Mutating a nanobody against an Aspergillus N-acetyltransferase domain-containing protein

The target is an N-acetyltransferase domain-containing protein from Aspergillus.

Target sequence: MGFEIKPAAPGDGAELADVFLESFSDEFNQKLWPRTPDVRSFWAEKFNASIEQRGATSFIVKIEALNSESQPVIAAFAKWKLYSGDARPEEQETKDMTAWPESCDADLCDRFFGRLEKERVNAMGNRPHYYLDMLGTRPEFNGRGLASKLLQWGLSRADEKKVMTFLVSTPQGKRLYERYGFETLAENEAVPGYSMASMVRPAPV

Starting nanobody, numbered sequentially along the chain: QVQLQESGGGLVQAGGSLRLSCAASGSTGTFRSMGWYRQAPGKQREFVAISIYGNLLEAGSVKGRFTISRDNAKNTVYLQMNSLEPEDTAVYYCNVKQNLVRYWGQGTQVTVSA

Computed backbone of the complex, before any changes:
Amino acid sequence: MGFEIKPAAPGDGAELADVFLESFSDEFNQKLWPRTPDVRSFWAEKFNASIEQRGATSFIVKIEALNSESQPVIAAFAKWKLYSGDARPEEQETKDMTAWPESCDADLCDRFFGRLEKERVNAMGNRPHYYLDMLGTRPEFNGRGLASKLLQWGLSRADEKKVMTFLVSTPQGKRLYERYGFETLAENEAVPGYSMASMVRPAPV
Amino acid sequence: QVQLQESGGGLVQAGGSLRLSCAASGSTGTFRSMGWYRQAPGKQREFVAISIYGNLLEAGSVKGRFTISRDNAKNTVYLQMNSLEPEDTAVYYCNVKQNLVRYWGQGTQVTVSA
């Protein structure tokens, strides 16, 4: 069975939220994103907004497959951003949020995303780069190379443009990124026992 | 097998300059990356600068003041530190990567007095 990468389509936001919440389901991520209707709706809206505001700098791509009940589902997705130096049009999207979901700890959410942005800016500054914002696979599709394909989709584009790639890895993702040439710049604990790694991949010479 | 020898640390007044060196020995191959990290008392180790496949990065906190360079023939990485501030006081560590193995130096103390 081949796995084809496609752009996310209008209306995919709700299913992308399900994939996101299923993919990031450890204890820390459940604390950050309680499994409530308001969190699901929040992410569905964020994904739909990203799909609608897409230009040459923000990309959500997906892989569809049949699940164990023979239903077509989004099996995995990635969100990529291209920072091309001076312009940062996609960054305003995250700053214009009216509120975090009521079931979330708003202070924790602000600190978490604030740290992610600070780490990216500290490493990359105004240097052109691709940013892997999210990479999620439904657990039932783990071990089939879907994350690798979605990662390679963005890395091939970074190589063509001759730019570096930046990401902040969960503990579970770090080994995958190391295999594809990412180097750890820093590790910081989001909470005790949950270390996240800022990682960079060199541009081709 | 790989041995790292750091040098160039010391005490300097604010506004001064230092040049750190880290020579790698015990291997004939090239290093994928060579870089500098630092750790101030009571703080976590932080990224300062890295050279990876010809790409040079300096952390935003030191950009414009610190410059990384390397001499591949000598397997040596340098950190030129200008306009030093008391906040730059830390132990500076060399880091290199070869054949998927990461090596750390013992560190060199840099102290910047007001």
């Amino acid at each position: 069975m081949g796995f084809e990468i496609k752009p996310a389509a209008p209306g995919d936001g709700a299913e992308l939220a399900d994939v996101f919440l299923e993919s990031f389901s450890d204890e820390f991520n459940q604390k950050l994103w309680p499994r409530t209707p308001d969190v699901r709706s929040f992410w569905a809206e964020k994904f739909n907004a990203s799909i609608e505001q897409r230009g040459a700098t923000s990309f959500i791509v997906k892989i569809e497959a049949l699940n164990s009940e023979s239903q077509p589902v989004i099996a995995a997705f990635a969100k990529w951003k291209l920072y091309s130096g001076d312009a940062r049009p996609e960054e305003q999207e995250t700053k214009d949020m009216t509120a975090w979901p009521e079931s979330c700890d708003a202070d924790l959410c602000d600190r978490f995303f604030g740290r992610l942005e600070k780490e990216r800016v500290n490493a990359m500054g105004n240097r052109p780069h691709y940013y892997l914002d999210m990479l999620g696979t439904r657990p039932e599709f783990n071990g089939r190379g879907l994350a690798s394909k979605l990662l390679q989709w963005g890395l091939s584009r970074a190589d063509e443009k001759k730019v570096m790639t930046f990401l902040v890895s969960t503990p579970q993702g770090k080994r995958l990124y190391e295999r594809y040439g990412f180097e750890t710049l820093a590790e910081n604990e989001a909470v005790p026992g949950y270390s996240m790694a800022s990682m960079v991949r060199p541009a081709p010479v | 097998q790989v041995q790292l020898q750091e040098s160039g640390g010391g005490l300097v007044q604010a506004g001064g300059s230092l040049r750190l060196s880290c020579a790698a020995s015990g291997s004939t191959g090239t290093f994928r990356s060579m870089g500098w990290y630092r750790q101030a008392p009571g703080k976590q180790r932080e990224f300062v600068a890295i050279s990876i496949y010809g790409n040079l990065l300096e952390a935003g906190s030191v950009k414009g003041r610190f410059t990384i360079s390397r001499d591949n023939a000598k397997n040596t990485v340098y950190l030129q530190m200008n306009s030093l501030e008391p906040e730059d006081t830390a132990v500076y560590y060399c880091n290199v990567k070869q054949n998927l193995v990461r090596y750390w130096g013992q560190g060199t103390q840099v102290t910047v007095s007001a």

All structures and binding outcomes described here are computed predictions, not measurements.

The first candidate carries N55Q in the nanobody's CDR2. N55 lies against target M164, P202 and A203 and hydrogen bonds to the A203 backbone. Predicted binding is unchanged, and the starting design remains the parent, the best design so far, on which each mutation is made. Glutamine keeps the same contacts, which suggests that this site can accommodate either length of amide side chain.

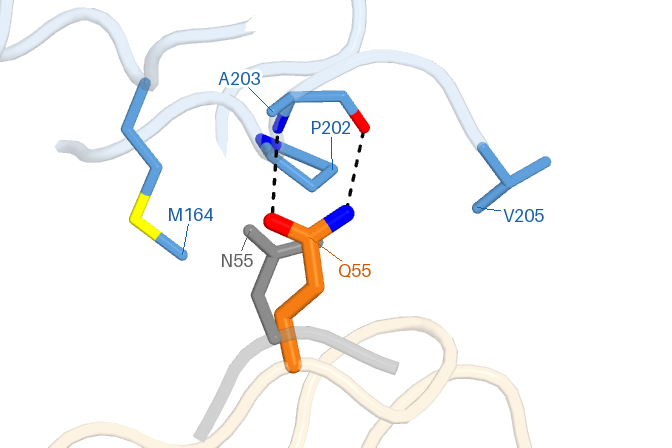
N55Q beside target M164, P202, A203 and V205, with the old side chain in gray, the new one in orange and target residues in blue. Here and below, any dashes link polar atoms that lie close in one sampled model; the description keeps to bonds found in a majority of the models.

A59Q, also in CDR2, replaces an alanine that only grazes target N122. The mutation is predicted to be harmful and is dropped. Q59 rests against N122, and binder L57 gains contact with target L185. These added contacts do not explain the loss, though a larger residue may shift the neighboring binder segment unfavorably.

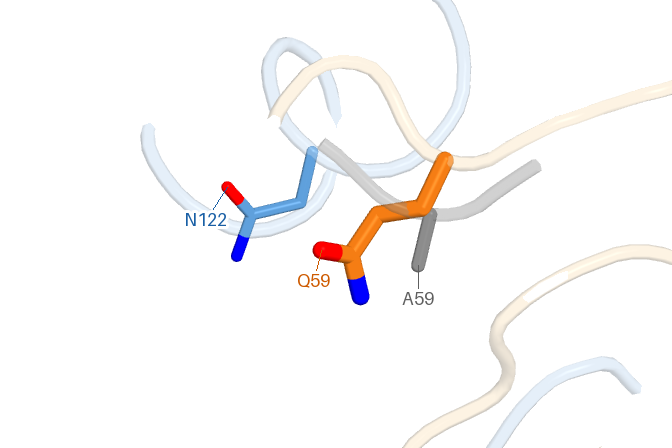
A59Q with target N122.

In CDR1, R32L replaces an arginine that forms a salt bridge with target E183, lies against G181 and hydrogen bonds to its backbone. Predicted binding is reduced, so arginine stays. Leucine makes no lasting contact with the target, probably because a shorter, nonpolar side chain can neither pair with a carboxylate nor donate a hydrogen bond.

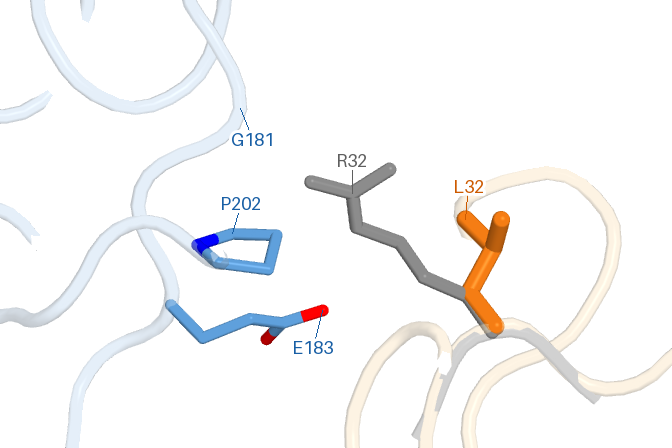
R32L with target G181, E183 and P202.

A59W puts tryptophan in place of the alanine that brushes target N122. Predicted binding is greatly reduced, and the candidate is set aside. It has no reliable modelled placement on the target. The bulky indole may need more room than this position offers.

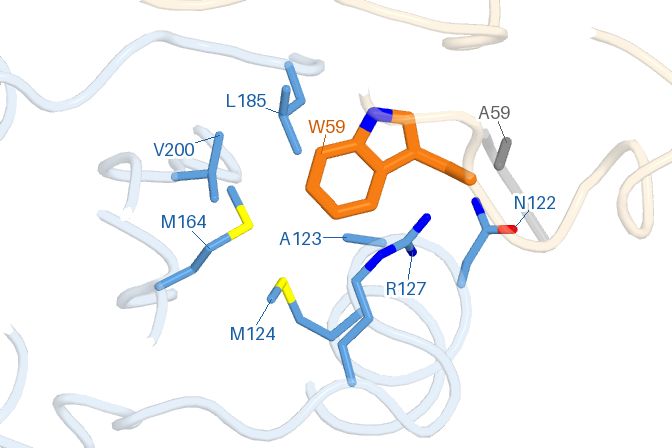
A59W with target N122, A123, M124, R127, M164, L185 and V200.

A59I exchanges the same alanine, with its faint N122 contact, for a branched hydrophobic residue. This is predicted to be very harmful, leaves the binding arrangement uncertain and is not kept. Polar, aromatic and aliphatic replacements all fare worse than alanine, so small size seems to be what position 59 needs.

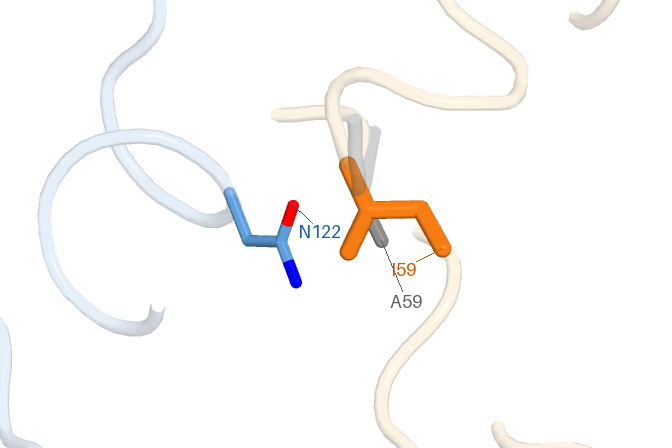
A59I with target N122.

S33G removes the side chain of a CDR1 serine that makes only marginal contact with target E183. Predicted binding falls sharply, with no dependable model of the complex, and serine is retained. So faint a contact hardly explains the result. Glycine may loosen the loop, or the lost hydroxyl may matter more than it appears to.

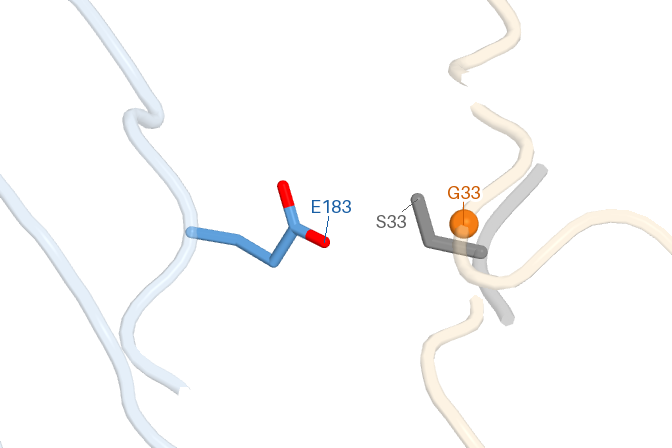
S33G with target E183.

S33R instead places a long, positive side chain where serine skims target E183. The mutation is predicted to be severely harmful and is discarded. Although the charges are complementary, no convincing bound structure emerges. Taken with the glycine result, this suggests a position that suits a small polar group, with neither extra flexibility nor extra bulk.

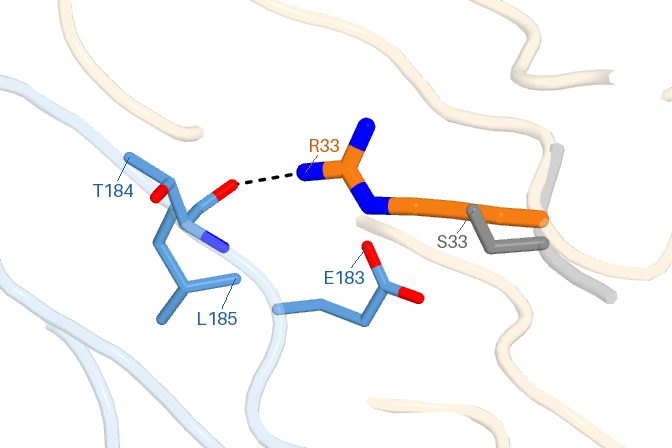
S33R with target E183, T184 and L185.

E58D shortens a CDR2 glutamate that has only a glancing contact with target N122. Predicted binding is improved, and this candidate becomes the parent. D58 forms a salt bridge with target R127, while binder K97 loses its salt bridge with E183. The shorter side chain may position its carboxylate better for the arginine, at least in this version of the interface.

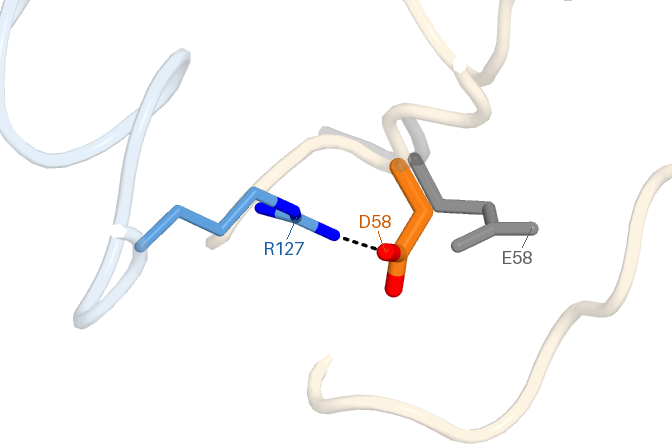
E58D with target R127.

Next door, L57I alters a CDR2 leucine that nestles against target R127, M164 and V200. It is predicted to be harmful, and the parent stands. Isoleucine still meets M164 and V200 but loses R127. The two residues are isomers, so shape is the likely cause, with branching nearer the backbone giving a poorer fit.

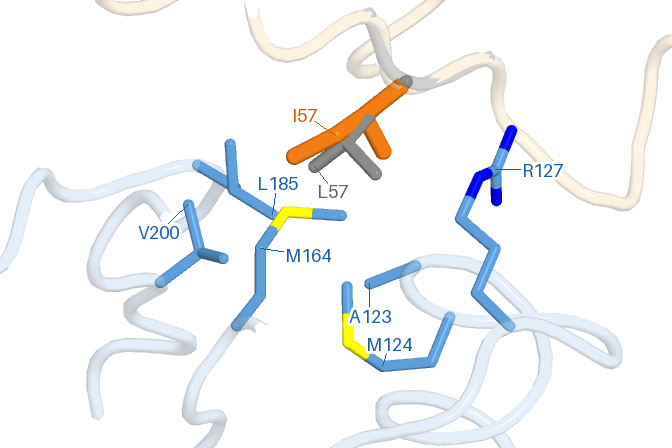
L57I with target A123, M124, R127, M164, L185 and V200.

L57Y substitutes an aromatic ring for that leucine among target R127, M164 and V200. Predicted binding is much reduced, and leucine stays. The variant cannot be placed on the target with confidence. A long, rigid phenol probably overfills a site that already distinguishes leucine from isoleucine.

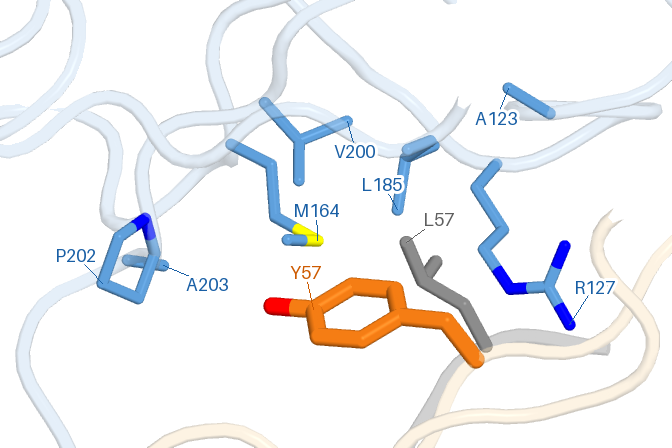
L57Y laid onto the earlier design's pose, with target A123, R127, M164, L185, V200, P202 and A203.

L100V trims a CDR3 leucine that has no persistent contact with the target. Predicted binding is essentially unchanged, and the parent is kept. Valine likewise makes no stable contact, which probably explains the neutral result. Binder R32 loses its hydrogen bond to the target G181 backbone, without evident cost.

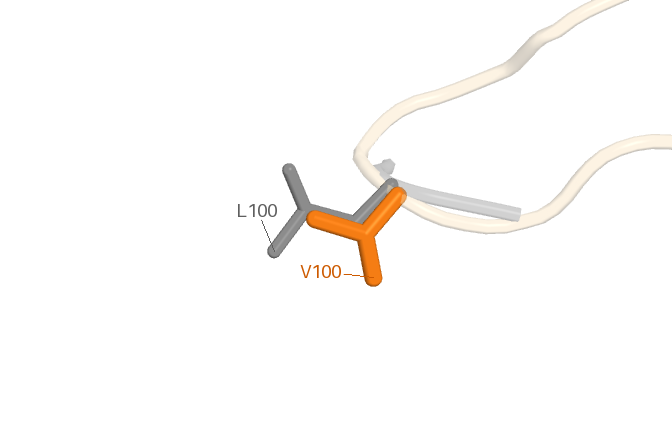
L100V, with no target residue close enough to be drawn.

K97N, also in CDR3, replaces a lysine that in the current parent only grazes target E183. The mutation is predicted to be helpful and joins E58D in a new parent. N97 sits against E183 and hydrogen bonds to it, while binder R32 stops packing against that glutamate. A compact, neutral donor may serve better here than a flexible lysine whose charge is no longer closely paired.

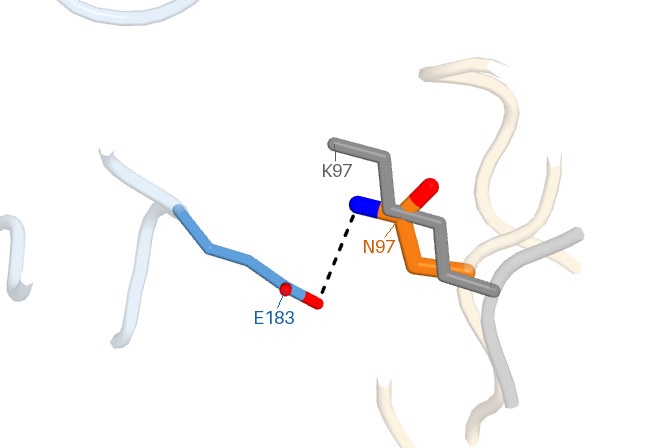
K97N with target E183.

Y53G removes a CDR2 tyrosine ring that lies against target P202. Predicted binding is improved, and the mutation is carried forward with E58D and K97N. Glycine only skims P202, A203 and V205, but binder R32 now reaches P202. Removing the ring may let the arginine settle closer, or glycine may ease the turn of the loop. Either way, a visible contact need not be a net benefit.

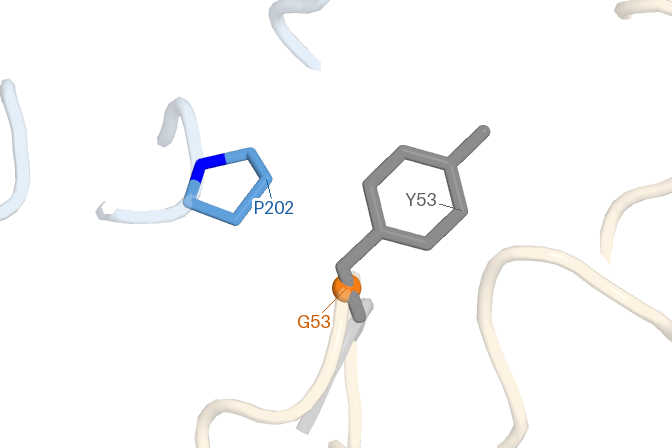
Y53G with target P202.

D58E restores glutamate in place of the aspartate that forms a salt bridge with target R127. Predicted binding is about the same, so the parent keeps D58. E58 loses the salt bridge and merely brushes target N122 and A123. This tempers the earlier reading of position 58: with N97 and G53 present, the bridge appears dispensable, and the contacts do not show why.

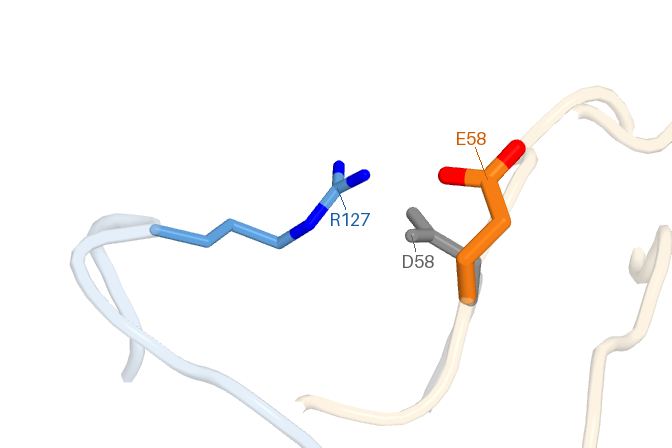
D58E with target R127.

L100F enlarges the CDR3 leucine, which in this parent lightly touches target E178. The mutation is predicted to be harmless, but it brings no gain and is not adopted. Phenylalanine touches E178 just as lightly. With both smaller and larger hydrophobic residues tolerated, position 100 appears to be peripheral.

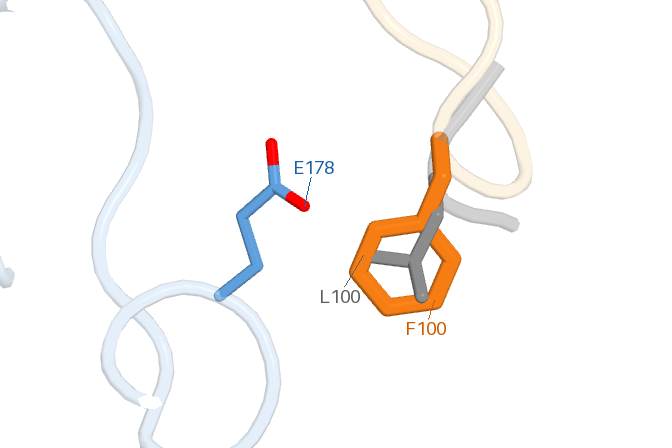
L100F with target E178.

The best design overall carries Y53G, E58D and K97N. Its predicted binding is greatly improved over that of the starting nanobody, and its interface is modelled with confidence.

Final sequence: QVQLQESGGGLVQAGGSLRLSCAASGSTGTFRSMGWYRQAPGKQREFVAISIGGNLLDAGSVKGRFTISRDNAKNTVYLQMNSLEPEDTAVYYCNVNQNLVRYWGQGTQVTVSA

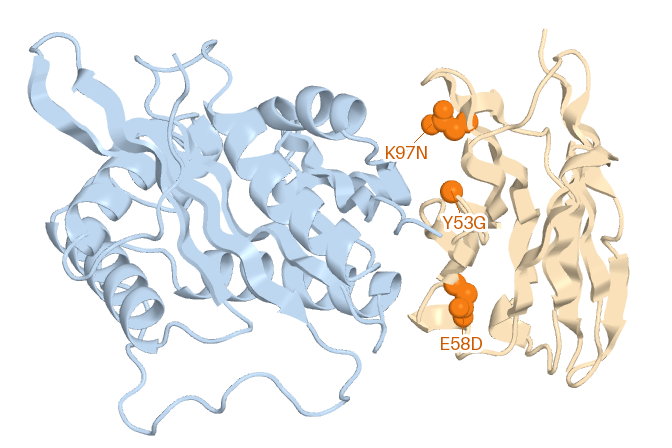
The whole final complex, with the target in pale blue, the binder in pale orange and the side chains that differ from the start as orange spheres.

Around target E183, the predictions favor a set of polar binder residues. Arginine at 32 supplies a salt bridge and also reaches the G181 backbone and P202. Serine at 33 hydrogen bonds to E183 in the final model, and asparagine at 97 rests against it. More positive charge is not automatically better, since asparagine is preferred to lysine at 97 and serine to arginine at 33.

Against target R127, M164 and V200, the predictions favor leucine at binder position 57. An amide at 55, either asparagine or glutamine, covers M164 and P202 and bonds to the A203 backbone. Glycine is preferred to tyrosine at 53. Aspartate at 58 pairs with R127, although its advantage over glutamate depends on the surrounding sequence.

Other binder contacts persist from start to finish but are not tested by mutation. Y37, F47 and I50 present aromatic and aliphatic surfaces to target L185, I52 lies against E183 and P202, and the backbone of G60 and S61 hydrogen bonds to N122.

The changes to avoid, according to the predictions, are a residue larger than alanine at 59, glycine or arginine at 33, isoleucine or tyrosine at 57, and leucine in place of the arginine at 32. Positions 33 and 59 deserve particular care, because both look unimportant from their starting contacts and yet tolerate none of the replacements tried.